The target is a response regulator, or possibly one domain of it: MERKLTTFLAQDAQKQMNTLRHLVFHNILTLDSAQNTLTWWPEQKTIPLNEAQKRFFSCLLLRITSKRQIIATVWNESYPGISDNNYHQLLFQSRALLKRYGLPDGLLVTLPYHGVRLNEEKLMAITR

The starting binder is a nanobody, numbered sequentially along its chain: EVQLVESGGGLVQAGGSLRLSCVASGIIDKYALMAWYRQPPGNERDWVATIIGRRPSYADSVKGRFTVSRDNAKNTLYLQMNSLEPEDTATYYCWDQQNQIWGQGTLVTVSS

The site centres on a target strand, His22 to Val24. Around it lie the target's Thr19, Leu61 and Leu62 in helices and Leu20, Arg21 and His26 in loops. The nanobody meets this partly hydrophobic surface with all three CDR loops and with framework residues Tyr37, Arg45, Trp47 and Trp102. Structures here are computed, and every verdict on binding comes from a prediction of the interface, with no measurement behind it.

## Mutant 1: W95L

W95L is predicted to destabilize the complex severely. The binder's Trp95, in CDR3, lies against target Leu20 and Leu23, and with leucine there the model finds no reliable binding mode. Leucine is hydrophobic too, but probably cannot cover the surface that a broad indole ring does.

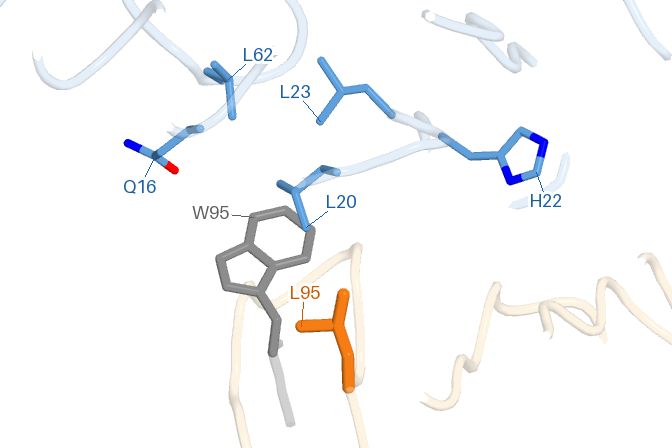
W95L near target Leu20 and Leu23, with the old side chain in gray, the new one in orange and target residues in blue. Each close-up shows one of several predicted models, with close polar atoms joined by dashes; only those that persist from model to model count as bonds in the text.

## Mutant 2: Q97L

With Q97L, predicted binding is greatly reduced. Gln97 of CDR3 touches target Leu23 and Val24 and hydrogen-bonds to the target backbone at Val24 and Leu61. The mutant has no dependable placement. Leucine suits the greasy neighbours, but it lacks an amide and may leave those backbone groups unpartnered.

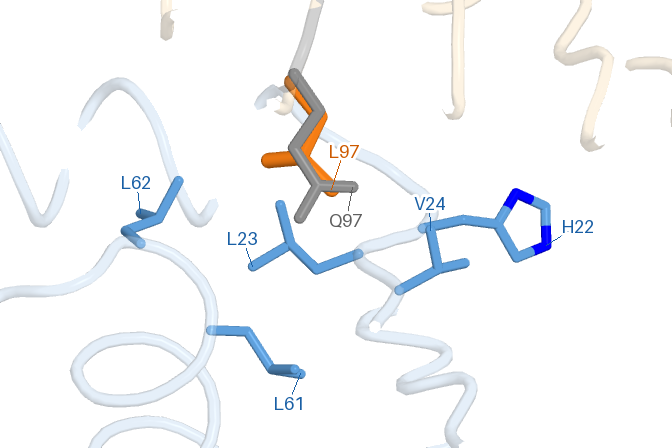
Q97L, overlaid on the earlier design's pose, with target Leu23, Val24 and Leu61.

## Mutant 3: Q97R

Q97R ranks far lower than the starting design, and its position on the target is uncertain. Arginine can donate hydrogen bonds, but it is longer than glutamine and charged. It probably cannot reproduce the amide's fit to the backbone of target Val24 and Leu61.

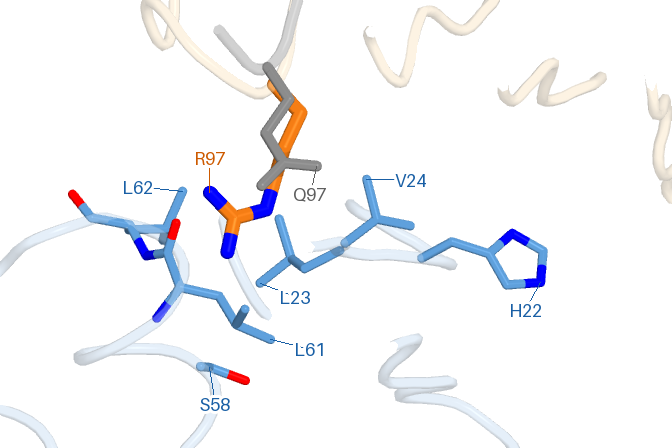
Q97R, superimposed on the earlier pose, among target Val24, Ser58 and Leu61.

## Mutant 4: W95P

W95P gives a much poorer predicted binder, with no trustworthy model of the complex. Proline offers little to replace the indole's contact with target Leu20 and Leu23. It also removes a backbone NH, which could disturb the base of CDR3.

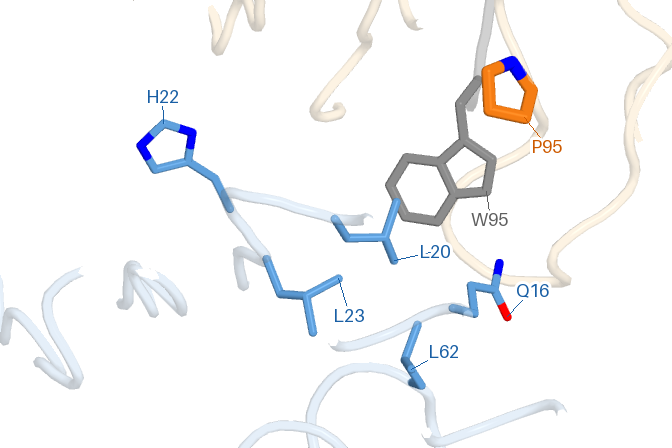
W95P, placed on the earlier pose, beside target Leu20 and Leu23.

## Mutant 5: I52L

I52L is predicted to be strongly deleterious. Ile52 of CDR2 rests on target Val24, whereas the leucine mutant cannot be placed reliably. These side chains are isomers, so the position of the branch may matter, although the contacts alone do not explain so large an effect.

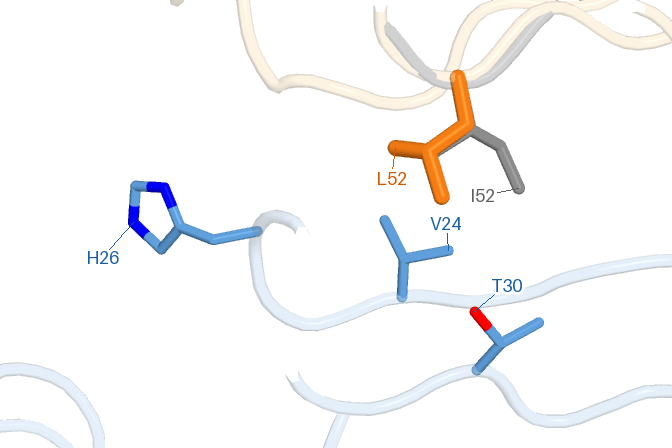
I52L, overlaid on the earlier pose, with target Val24, His26 and Thr30.

## Mutant 6: W95I

For W95I, predicted binding again falls sharply, and no convincing arrangement emerges. Isoleucine, like leucine and proline, is much smaller than tryptophan and is not aromatic. Together these mutants suggest that the patch at target Leu20 and Leu23 needs a large, flat partner.

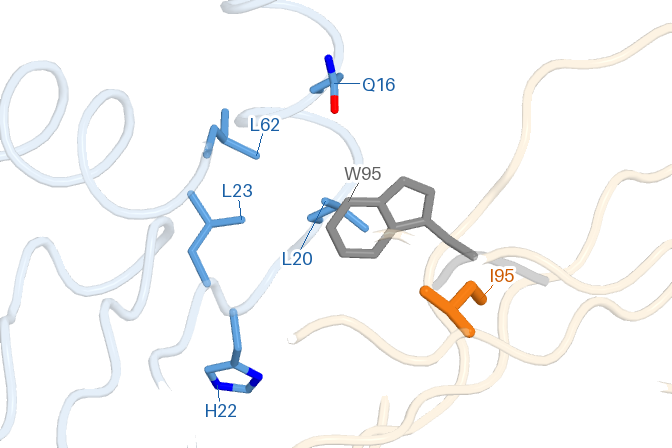
W95I beside target Leu20, His22 and Leu23.

## Mutant 7: Q98E

Q98E is predicted to stabilize the complex. Gln98 in CDR3 has no consistent contact with the target, while glutamate just reaches target Arg63. Attraction between opposite charges plausibly explains the gain, even though the contact is slight and the binder's Trp95 loses touch with target Leu23. The change is kept, making this the best design so far.

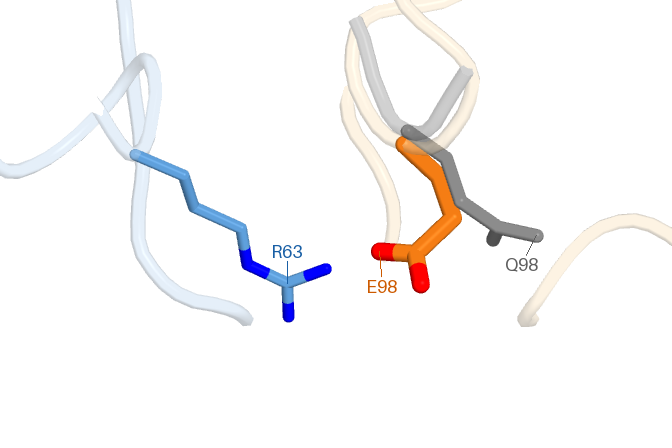
Q98E and target Arg63.

## Mutant 8: T50I

Added to the Q98E design, T50I ranks far lower. Thr50 of CDR2 both contacts and hydrogen-bonds to target His22, and the mutant has no well-defined binding mode. Isoleucine retains the branching but trades the hydroxyl for extra hydrocarbon, so either lost bonding or crowding could be responsible.

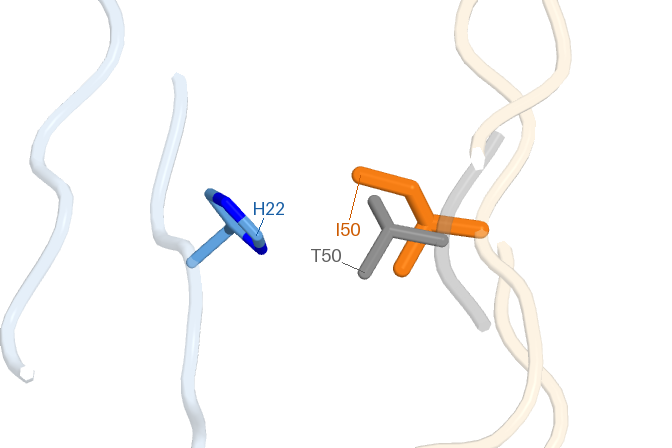
T50I next to target His22.

## Mutant 9: T50R

T50R is also predicted to destabilize the complex heavily, leaving the binder's placement unresolved. A long, charged arginine is unlikely to put a hydrogen-bonding group where the short threonine meets target His22. Polarity alone seems insufficient.

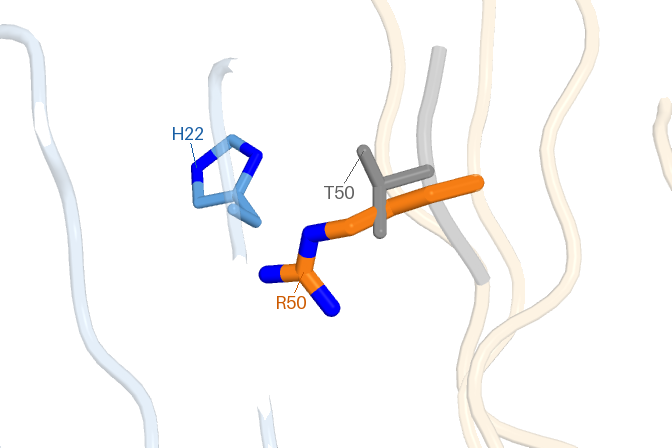
T50R with target His22.

## Mutant 10: R55L

The R55L mutant is a far poorer predicted binder. In the best design so far, Arg55 of CDR2 lies against target Trp41; with leucine, no credible complex is modelled. Arginine can form a cation–π interaction with an indole, and losing that charge and reach may explain the drop.

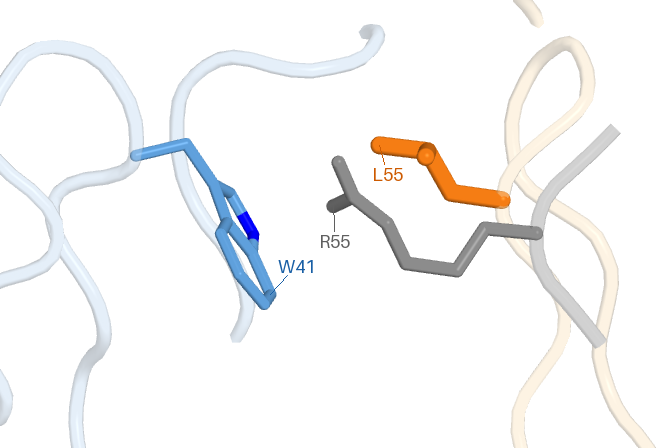
R55L and target Trp41.

## Mutant 11: I52L

I52L, now combined with Q98E, again greatly reduces predicted binding. The isoleucine still touches target Val24 in this background, and leucine still yields no reliable placement. Seeing the same result twice strengthens the inference that side-chain shape matters here.

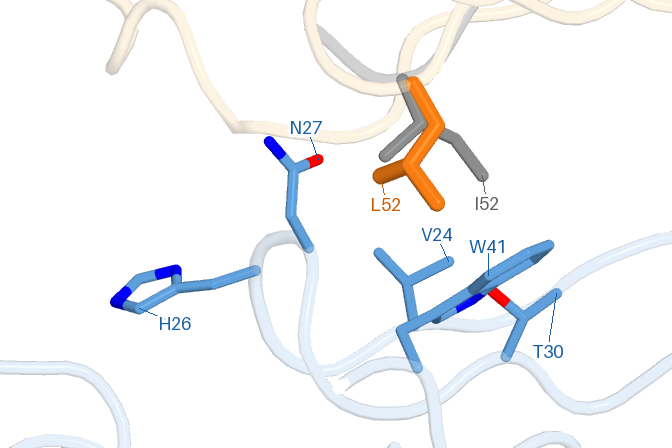
I52L, superimposed on the earlier pose, near target Val24, Asn27 and Trp41.

## Mutant 12: D29S

D29S is predicted to be neutral. Asp29 of CDR1 hydrogen-bonds to target His26 in the starting design, but only grazes it in the best design so far. Serine makes no persistent target contact, so apparently little is lost. The design retains Asp29.

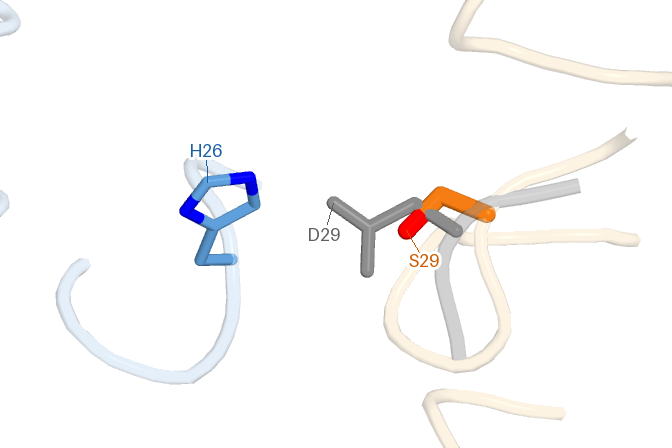
D29S near target His26.

## Mutant 13: Q100K

Predicted binding is essentially unchanged by Q100K. Gln100 in CDR3 leans on target Leu62 and hydrogen-bonds to its backbone, and lysine does both as well. Its methylene chain and terminal donor seem an adequate substitute, but the change is not carried forward.

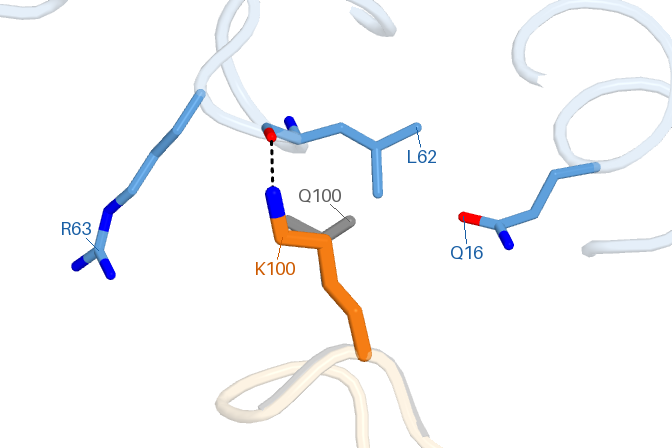
Q100K with target Gln16, Leu62 and Arg63.

## Mutant 14: T50V

T50V ranks far below the best design so far. Valine still touches target His22, but the hydrogen bond is gone. Because valine is nearly the size and shape of threonine, this comparison points to the hydroxyl itself. That reading also fits the isoleucine and arginine results.

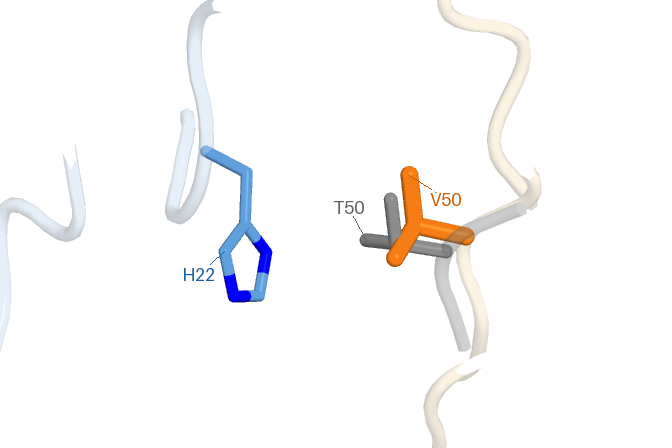
T50V beside target His22.

## Mutant 15: Q97H

Q97H is predicted to be highly deleterious, and the model cannot settle on a complex. Histidine can donate and accept hydrogen bonds, but its rigid ring probably cannot reach the backbone of target Val24 and Leu61 as glutamine does.

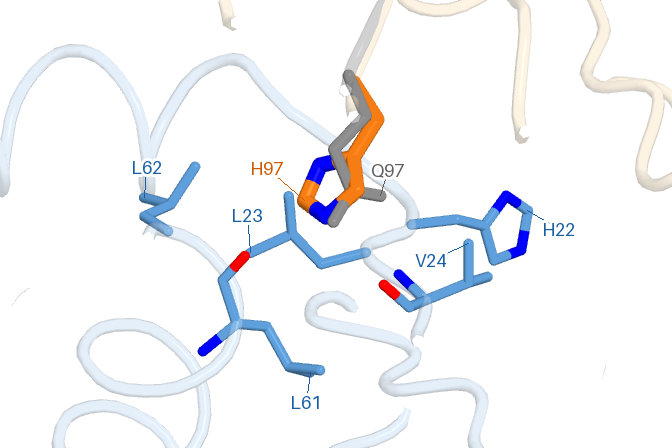
Q97H, overlaid on the earlier pose, with target Leu23, Val24 and Leu61.

## Mutant 16: Q97F

With Q97F, the binder ranks much lower and again lacks a dependable placement. Phenylalanine brings bulk and no side-chain hydrogen bonding to the spot beside target Val24 and Leu61. All the replacements tried here suggest a need for glutamine's particular length and amide geometry.

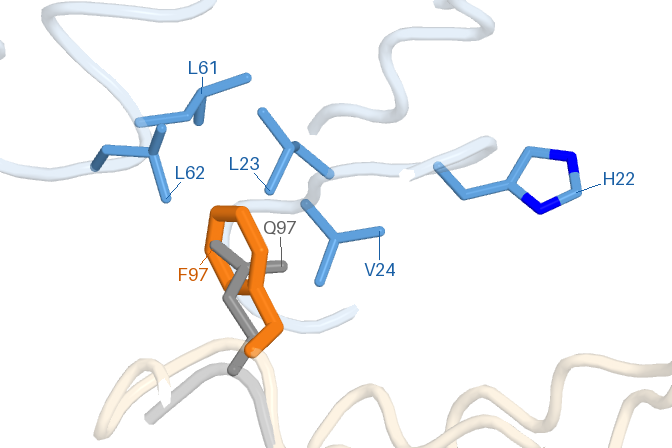
Q97F, placed on the earlier pose, among target Leu23, Val24 and Leu61.

## Mutant 17: Q100R

Q100R leaves predicted binding about the same. Arginine preserves both the contact with target Leu62 and the hydrogen bond to its backbone, while the binder's Trp95 gains a contact with target Gln16. The position appears tolerant of long side chains with donors. Gln100 stays.

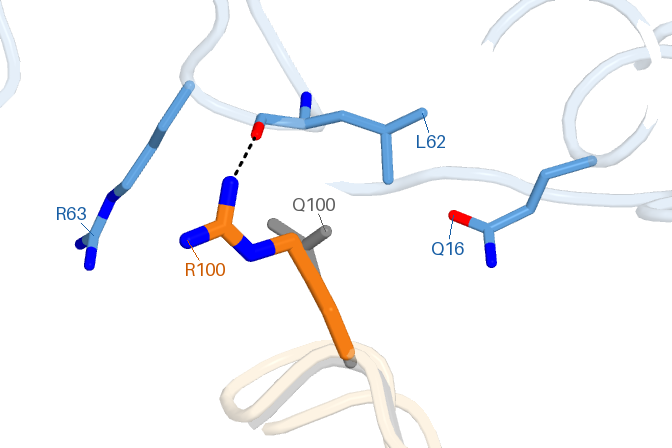
Q100R near target Gln16, Leu62 and Arg63.

## Mutant 18: A32P

A32P improves predicted binding. Ala32 in CDR1 makes no regular target contact, whereas proline sits against target Val24. Elsewhere in the binder, Trp95 now touches target Gln16 and Trp102 hydrogen-bonds to it, while Tyr31 leaves target His26 and Asn27. The gain may reflect added hydrophobic contact, a stiffer loop or this rearrangement. Q98E/A32P becomes the best design so far.

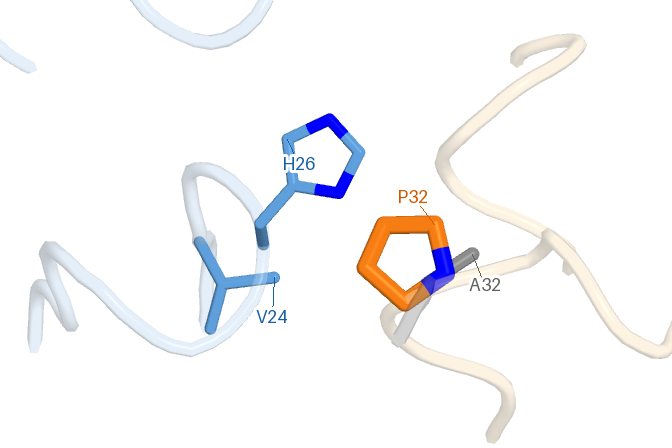
A32P with target Val24 and His26.

## Mutant 19: L33G

L33G makes that design a poorer predicted binder. Leu33 of CDR1 spans target His22, Leu23 and Val24, but glycine only brushes Val24. The binder's Tyr37 also loses target Thr19, although its Ile52 gains target Asn27. Removing the side chain probably leaves a gap over the strand, and Leu33 is retained.

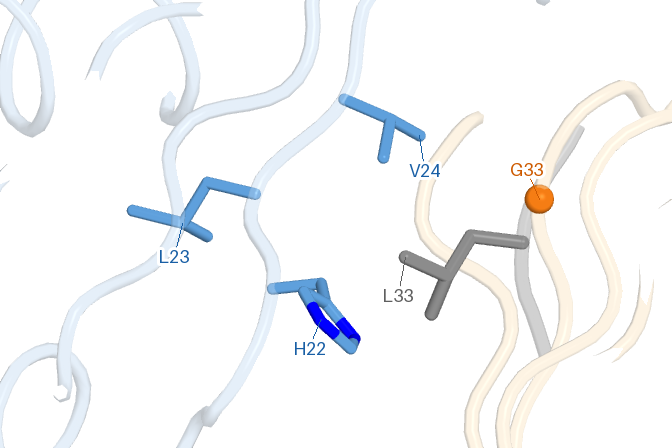
L33G beside target His22, Leu23 and Val24.

## What the target wants

The best design overall carries Q98E/A32P: EVQLVESGGGLVQAGGSLRLSCVASGIIDKYPLMAWYRQPPGNERDWVATIIGRRPSYADSVKGRFTVSRDNAKNTLYLQMNSLEPEDTATYYCWDQENQIWGQGTLVTVSS

It ranks far higher than the starting design, and its interface is predicted with confidence. In this model, the binder's Glu98 forms a salt bridge with target Arg63.

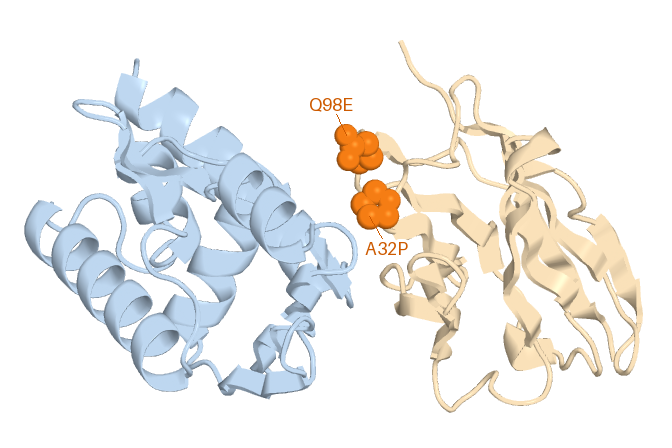
The whole final complex, with the target in pale blue, the binder in pale orange and the side chains that differ from the start as orange spheres.

The predictions favor a close fit around the target's His22–Val24 strand. On the binder, that means a small hydroxyl side chain at position 50 for target His22, isoleucine at 52 for target Val24, and leucine at 33 across the strand. They also favor tryptophan at binder position 95 over target Leu20, and glutamine at 97 for the backbone of target Val24 and Leu61. The binder's Arg55 is preferred to leucine, although it is not among the final modelled contacts.

The predicted gains come from positions that initially make no consistent contact: proline at binder position 32 beside target Val24, and an acidic residue at 98 facing target Arg63. Binder position 100 accepts glutamine, lysine or arginine, and 29 tolerates serine. Framework residues Tyr37, Arg45, Trp47 and Trp102 cover target residues from Gln16 to His22, but their importance is untested.

The predictions argue against shrinking the binder's Trp95 or Leu33, removing the hydroxyl of its Thr50, or replacing its Gln97. Even similar-looking swaps, such as isoleucine to leucine at 52 or threonine to valine at 50, are expected to cost a great deal of binding.